# Nanobody variants against a YCII-related domain-containing protein from Blautia

Target sequence: MKYVLIFSDGESIEAETCETRKEAHEKMVKSYEKYYPEDQNETWADMSYLGEESALLYLNGDGTCCWSIYAV

Starting nanobody, numbered sequentially rather than by an antibody scheme: QVKLQQSGGGLVQPGGSLRLSCAASESTENLLFNGWYRQAPGNQRELVATIRDDGETGYADSVKGRFTISRDNAKNTVYLQMNNLEPGDTAVYYCNLLERDDGGFFPAYWGQGTQVTVSS

Here is the predicted structure of the unmutated complex.
């Protein structure tokens, strides 16, 4: 096991092991898109980001989701 | 464990100003962001201002142009300058701090709350 994708919505934490950095990143992107609000306010969209090893999503001011890829 | 100590609230007339402070007990080396939330009785907590580790700021539409978030890294303190206050700004204000720790997890810390009351 080489990589772990960690996700938090502020209430719970999920961790998933991945064989490669590419696999972890692809799962992070899909998860980010899944949680992305349909009517996201432009301010919170601008504050959100999806990077190579981490992501931060503001949920229209109602809270946040965070992702992190950690090498093991 | 990081603790957040808030100060600076109070009673003010409409049009007045207040500055809220939120001091962290330790360095915030792994900071992702600070936020200011508010909660009026009977309402859900709402995010009104945020500042990321890279210094970028964001504001709810209801406070844009009136509120300014800032951070003093030397003092481990985040501020909310509130100008031209309105009765609708009356709420308990909470600061928070989100980190990314060495294990890749996201610990969050909350201040104790500060009452702001805007009334004539």
């Amino acid at each position: 096991m080489k990589y772990v994708l960690i996700f938090s919505d502020g209430e719970s934490i999920e961790a998933e092991t991945c064989e490669t950095r590419k696999e972890a990143h692809e799962k992070m992107v899909k998860s980010y898109e899944k949680y992305y609000p349909e009517d996201q306010n432009e301010t919170w969209a601008d504050m959100s980001y999806l990077g190579e090893e981490s992501a931060l999503l503001y949920l229209n001011g109602d809270g946040t989701c965070c992702w992190s890829i950690y090498a093991v | 464990q990081v603790k957040l100590q808030q100060s600076g609230g109070g009673l003010v007339q409409p049009g007045g100003s207040l500055r809220l402070s939120c001091a962290a007990s330790e360095s915030t080396e792994n900071l992702l962001f600070n936020g200011w939330y508010r909660q009026a009785p009977g309402n859900q907590r709402e995010l009104v201002a945020t500042i990321r580790d890279d210094g970028e700021t964001g504001y709810a539409d209801s406070v844009k142009g009136r509120f300014t978030i800032s951070r003093d890294n030397a003092k481990n303190t985040v501020y909310l300058q509130m100008n031209n206050l309105e009765p609708g700004d009356t709420a308990v204000y909470y600061c928070n701090l989100l980190e990314r720790d060495d294990g890749g997890f996201f610990p969050a810390y909350w201040g104790q709350g500060t009452q702001v009351t805007v009334s004539s």

All structures and effects on binding described here are computational predictions, not measurements.

## 1. p.Asp53Asn

The first candidate replaces the carboxylate of nanobody Asp53, a CDR2 residue with no consistent target contact, with an amide. It comes out far behind the starting design in the prediction and cannot be placed reliably on the target. The contacts do not explain this, though Asp53 may help hold the loop in shape.

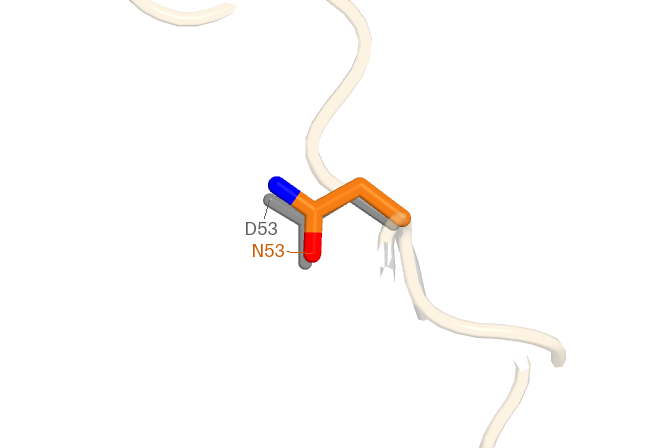
Close-up of p.Asp53Asn overlaid on the earlier pose, with the old side chain gray and the new one orange; target residues, blue in these views, are too distant to appear. Each close-up shows one of several predicted models, with close polar atoms joined by dashes; the description keeps to bonds found in a majority of the models.

## 2. p.Phe33Arg

In CDR1, Phe33 rests against Leu56 and Thr64 on the target's strands. Arginine here is predicted to impair binding severely, and no dependable binding mode emerges. A charged group is probably a poor partner for the nonpolar side chain of target Leu56.

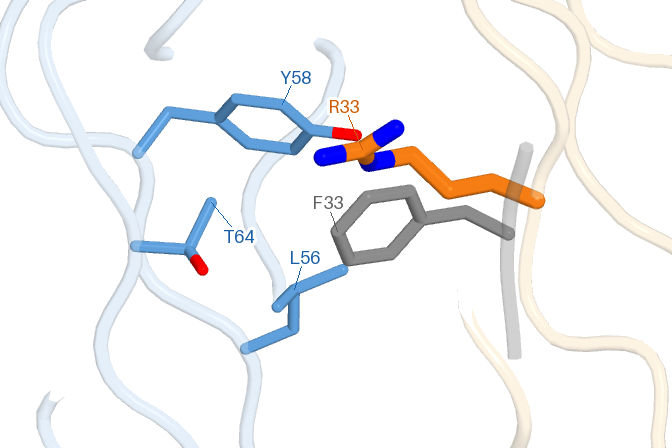
Position 33 with p.Phe33Arg, beside target Leu56, Tyr58 and Thr64.

## 3. p.Gly58Arg

Gly58 of CDR2 only grazes the target helix at Thr43, Trp44 and Met47. With arginine in its place, the modelled interaction gets much weaker and the pose becomes uncertain. Glycine may let the nanobody backbone approach the helix more closely than a long side chain allows.

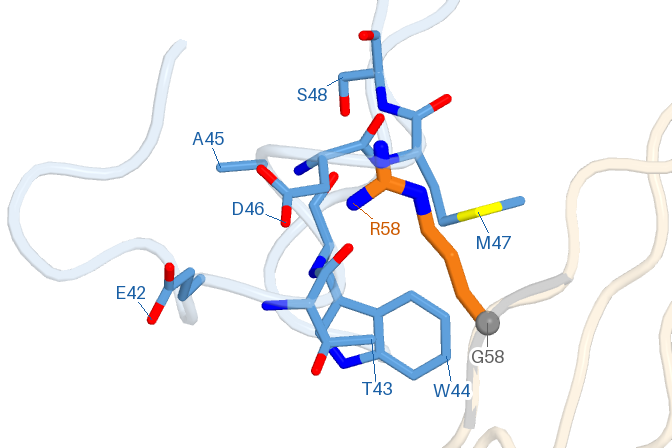
The p.Gly58Arg variant overlaid on the earlier pose, with target residues Glu42 through Ser48.

## 4. p.Arg52Val

Arg52 in CDR2 lies against target Met47 and hydrogen bonds to its backbone. Substituting valine is predicted to destabilize the complex greatly, leaving no trustworthy pose. A short hydrocarbon side chain can supply neither arginine's reach nor its hydrogen bond, and either loss could be responsible.

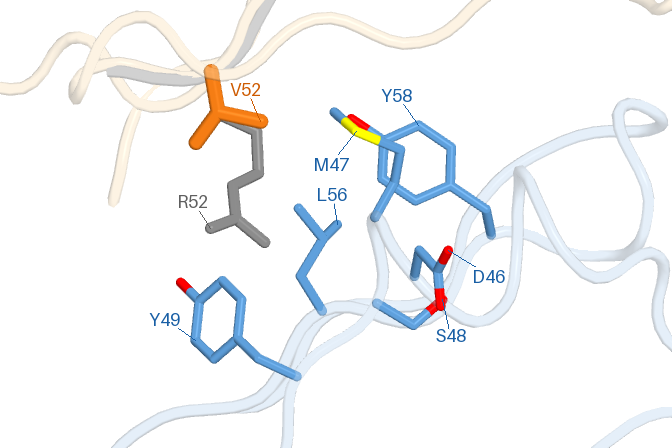
Close-up of p.Arg52Val overlaid on the earlier pose, near target Asp46, Met47, Tyr49, Leu56 and Tyr58.

## 5. p.Arg100Lys + p.Pro107His + p.Ala108Ser

These changes all fall in CDR3. Arg100 brushes target Glu53, Ser54 and Ser68, while Pro107 and Ala108 have no regular partner on the target. The candidate comes out ahead in the prediction and becomes the working design, with all three changes retained.

Lys100 only skims Ser68, and His107 and Ser108 make no lasting contact. Elsewhere, nanobody Leu98 now packs against target Cys66. The loop may settle differently against the strands, but no single change can be credited.

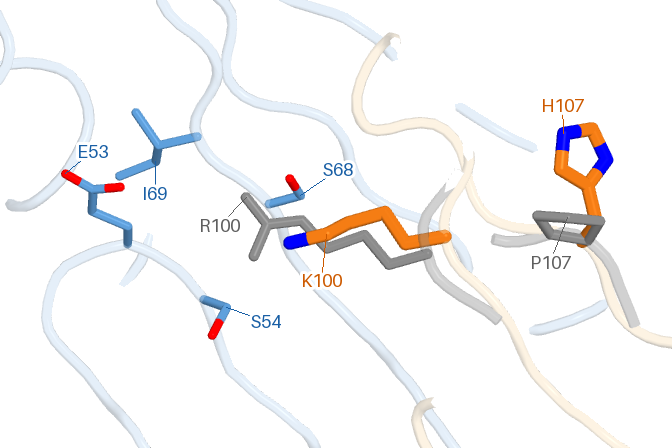
The p.Arg100Lys and p.Pro107His changes, shown with target Glu53, Ser54, Ser68 and Ile69.

## 6. p.Phe33Leu

Leucine replaces the CDR1 phenylalanine that sits on target Leu56 and Thr64. The modelled interaction gets stronger, and the change joins the working design.

Leu33 keeps the contact with Leu56 and gives up the one with Thr64. Taken with the arginine result, this suggests that the site suits a nonpolar side chain but does not need an aromatic ring. The contacts alone do not show why the smaller residue does better.

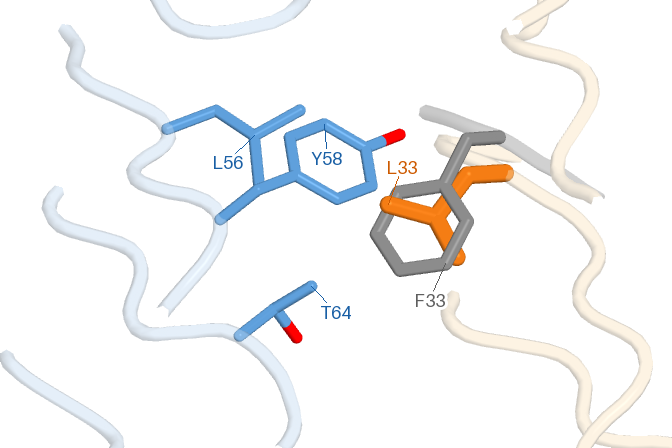
Close-up of p.Phe33Leu with target Leu56, Tyr58 and Thr64.

## 7. p.Arg52Leu

This candidate puts leucine in place of Arg52, which packs against target Met47 and bonds to its backbone. It falls far behind the working design in the prediction, with no reliable placement. Leucine offers more nonpolar surface than valine yet also fails to substitute, which points to a need for arginine's length or its hydrogen-bonding tip.

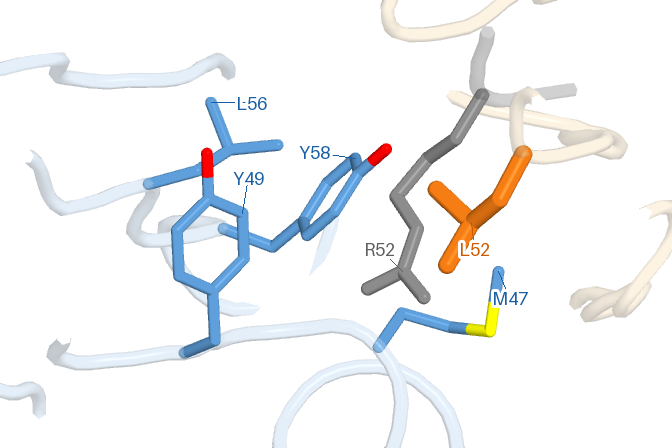
Position 52 with p.Arg52Leu, among target Met47, Tyr49, Leu56 and Tyr58.

## 8. p.Thr50Ile + p.Lys100His + p.Gly103Asp

Thr50 in CDR2 nestles against target Trp44 and Tyr58 and hydrogen bonds to Tyr58. In CDR3, Lys100 has only slight contact with target Ser68, and Gly103 with Ile6 and Tyr70. Together the changes are predicted to impair binding heavily, and the pose is unresolved. Isoleucine lacks the hydroxyl that bonds to Tyr58, a plausible cause, although the CDR3 changes could also contribute.

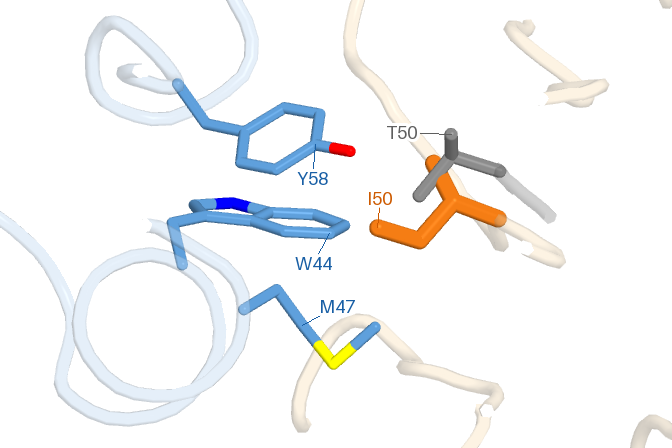
The p.Thr50Ile change beside target Trp44, Met47 and Tyr58.

## 9. p.Phe105Tyr

Phe105 of CDR3, here given a hydroxyl, covers Ile6 and Ile13 on the target's strands. Predicted binding is essentially unchanged, so the working design keeps phenylalanine. Tyr105 preserves the isoleucine contacts and also reaches target Ala15. The shared ring probably does the useful work on this hydrophobic patch.

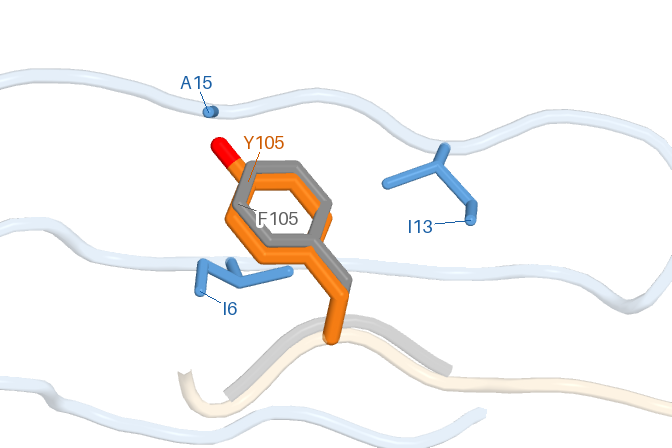
Close-up of p.Phe105Tyr with target Ile6, Ile13 and Ala15.

## 10. p.Thr50Tyr

Tyrosine takes the place of Thr50, the CDR2 residue in contact with target Trp44 and hydrogen bonded to Tyr58. The modelled interaction weakens sharply, and no convincing pose remains. Tyrosine has a hydroxyl too, but carries it much farther from the backbone, on a ring that is probably too bulky for this site.

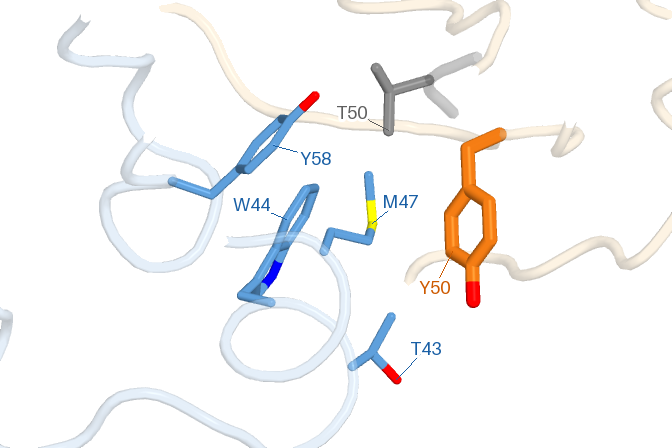
Position 50 with p.Thr50Tyr, near target Thr43, Trp44, Met47 and Tyr58.

## 11. p.Phe106Leu

Phe106 in CDR3 spreads across the target's strands, touching Ile6, Ser8, Cys66, Trp67 and Ser68. Changing it to leucine is predicted to destabilize the complex severely, and the nanobody's position becomes uncertain. Hydrophobicity alone appears insufficient here, as leucine probably cannot cover the surface that a flat ring does.

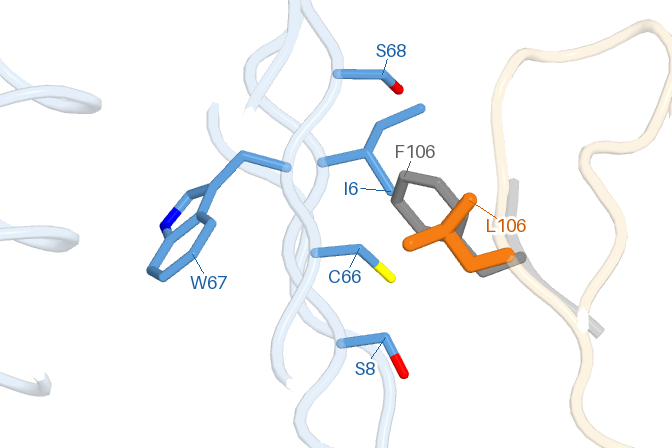
The p.Phe106Leu variant overlaid on the earlier pose, with target Ile6, Ser8, Cys66, Trp67 and Ser68.

## 12. p.Glu56Lys

This change reverses the charge of Glu56 in CDR2, which makes only glancing contact with target Met47 in the working design. It is predicted to improve binding and is carried forward.

Lys56 forms a salt bridge with target Asp46, hydrogen bonds to that residue's backbone and lies along Met47. Nanobody Arg52 also gains contact with target Tyr49. The gain likely comes from replacing a negative charge near Asp46 with a complementary one, on a chain long enough to pack against the helix.

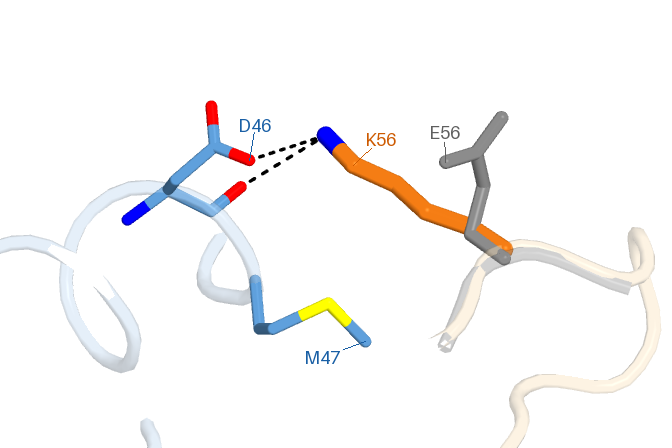
Close-up of p.Glu56Lys with target Asp46 and Met47.

## 13. p.Leu31Ile + p.Leu33Pro + p.Gly103Leu

In CDR1, Leu31 has no persistent target contact and Leu33 leans on target Leu56. Gly103 in CDR3 lightly touches target Ile6 and Tyr70. The combination comes out well behind in the prediction, by a large margin.

Ile31 stays clear of the target, Pro33 packs against Leu56 and Tyr58, and Leu103 just brushes Ile6. Nanobody Arg52 loses its contact with target Tyr49, and the backbone of Asp102 loses its hydrogen bond to target Tyr70. Proline may distort CDR1, or leucine may shift CDR3, but the effects cannot be separated.

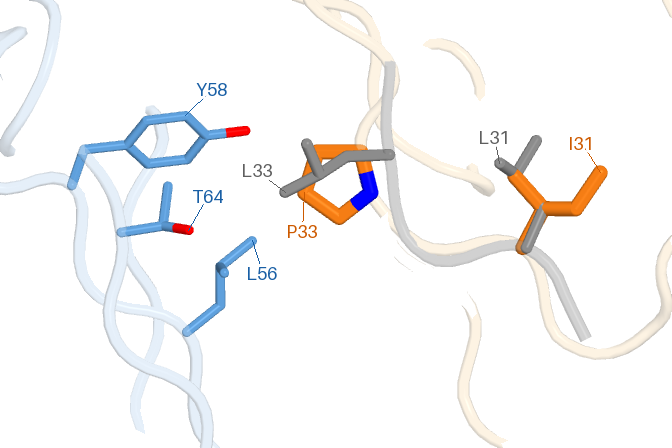
The p.Leu33Pro and p.Leu31Ile changes, shown with target Leu56, Tyr58 and Thr64.

## 14. p.Tyr59Asn

Tyr59 of CDR2 sits at the fringe of the interface, grazing target Thr43 and Trp44. With asparagine here, the modelled interaction holds about level, and the change is not adopted. Asn59 makes the same faint contacts, so the ring seems to contribute little.

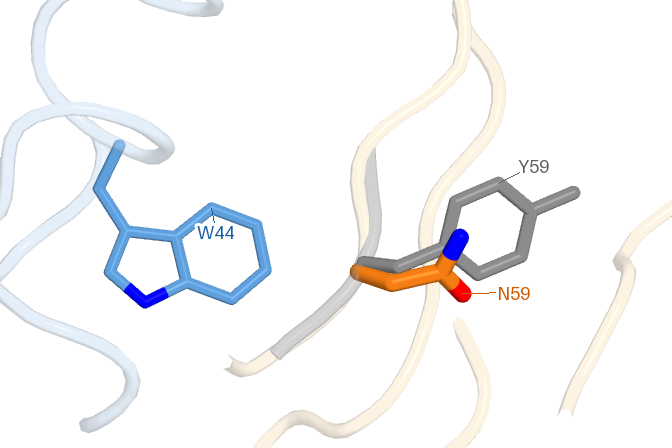
Close-up of p.Tyr59Asn beside target Trp44.

## 15. p.Gly58Arg

The change from candidate 3 returns, now in a design carrying Leu33, Lys56 and the revised CDR3. Gly58 still lies in marginal contact with target Thr43, Trp44 and Met47. Once more the candidate trails far behind in the prediction and lacks a dependable pose. The repeat supports the idea that there is too little room for arginine against this helix.

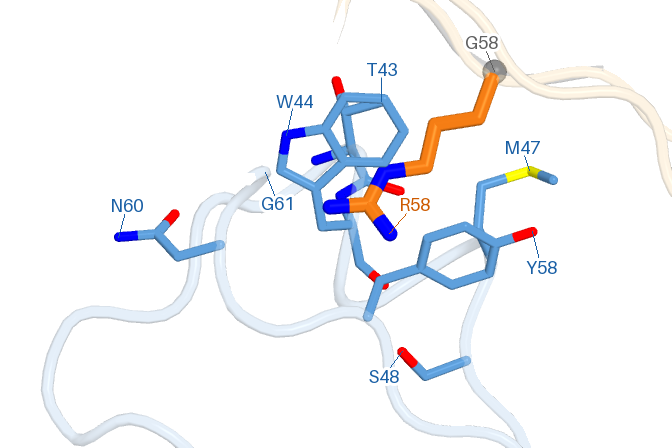
The p.Gly58Arg variant overlaid on the earlier pose, near target Thr43, Trp44, Met47, Tyr58 and Gly61.

## 16. p.Gly103Asn

Asparagine replaces Gly103, the CDR3 residue that skims target Ile6 and Tyr70. The candidate draws roughly even in the prediction, and glycine stays. Asn103 touches the same residues just as lightly. Glycine therefore seems dispensable here, although this does not establish how aspartate or leucine would fare alone.

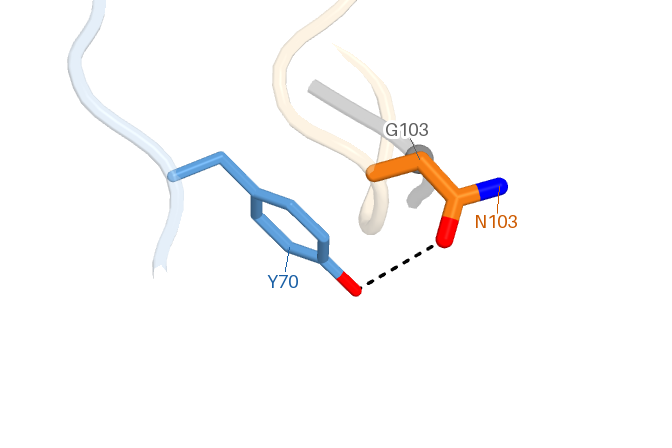
Position 103 with p.Gly103Asn, next to target Tyr70.

## 17. p.Thr50Lys

Lysine is introduced at Thr50, which packs against target Trp44 and Tyr58 and hydrogen bonds to the latter. The change is predicted to impair binding drastically, with no credible pose. It would press a long, charged side chain into an aromatic site. Every replacement tried here is larger than threonine and loses its closely held hydroxyl, so size, hydrogen bonding or both may matter.

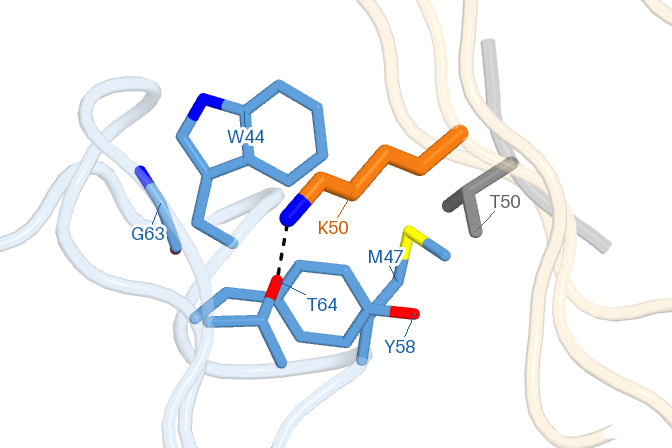
Close-up of p.Thr50Lys with target Trp44, Met47, Tyr58, Gly63 and Thr64.

## 18. p.Gly104Arg

Gly104 in CDR3 hydrogen bonds through its backbone to target Ser68. Arginine at this position leaves predicted binding about the same and is not retained.

Arg104 packs against target Tyr70 instead, and nanobody Lys100 picks up a hydrogen bond to Ser68, while the bond from the Asp102 backbone to Tyr70 disappears. The gains and losses appear to offset each other.

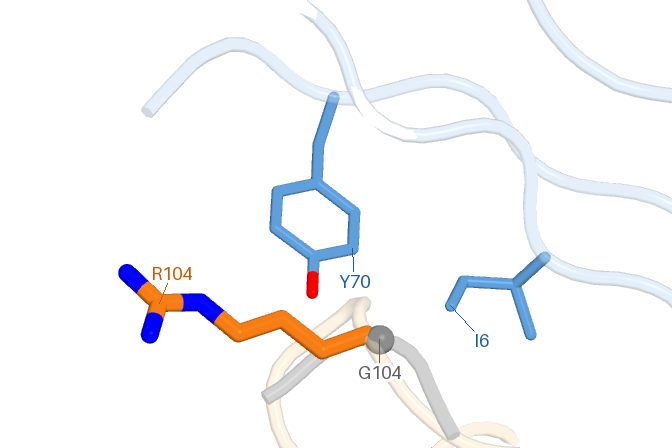
The p.Gly104Arg change beside target Ile6 and Tyr70.

## Final design and what the target favors

The best design overall is candidate 12, which carries p.Phe33Leu + p.Glu56Lys + p.Arg100Lys + p.Pro107His + p.Ala108Ser. It comes out far ahead of the starting nanobody in the prediction, and its interface is modelled with confidence.

Final sequence: QVKLQQSGGGLVQPGGSLRLSCAASESTENLLLNGWYRQAPGNQRELVATIRDDGKTGYADSVKGRFTISRDNAKNTVYLQMNNLEPGDTAVYYCNLLEKDDGGFFHSYWGQGTQVTVSS

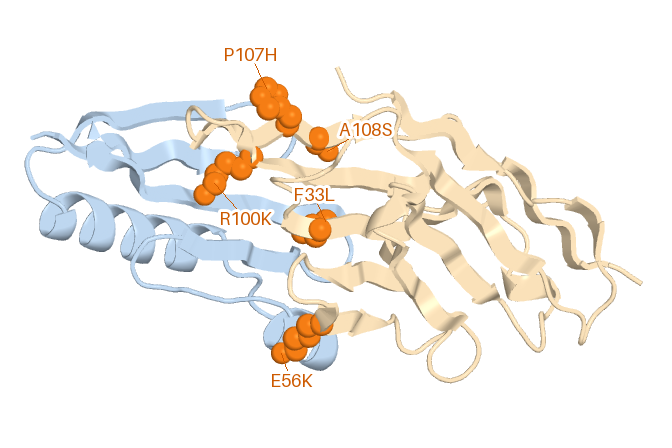
The whole final complex, with the target pale blue, the nanobody pale orange and side chains that differ from the start as orange spheres.

Around the target's Thr43–Met47 helix and nearby Tyr58, the predictions favor a precise CDR2 fit. Nanobody position 50 suits a small hydroxyl side chain that packs against Trp44 and bonds to Tyr58. Position 52 suits arginine, which reaches the Met47 backbone, and position 56 suits a positive charge opposite Asp46. Position 58 is best left as glycine, and Asp53 is worth keeping despite its lack of direct contact.

On the target's strands, the predictions favor nonpolar packing. This means leucine at nanobody position 33 against target Leu56, phenylalanine at 106 over Ile6 and Cys66–Ser68, and either phenylalanine or tyrosine at 105 over Ile6 and Ile13. The Lys100, His107 and Ser108 set accompanies added packing of Leu98 against target Cys66. The framework also contributes through residues that were never varied: Leu47 meets target Trp44, Tyr58 and Gly61, Tyr37 meets Gly63, and Lys64 bonds to Thr43.

Nanobody positions 59, 103 and 104 each accept a substitution with little predicted effect. The predictions argue against larger residues at 50, aliphatic replacements at 52, asparagine at 53, arginine at 33 or 58, and loss of the ring at 106.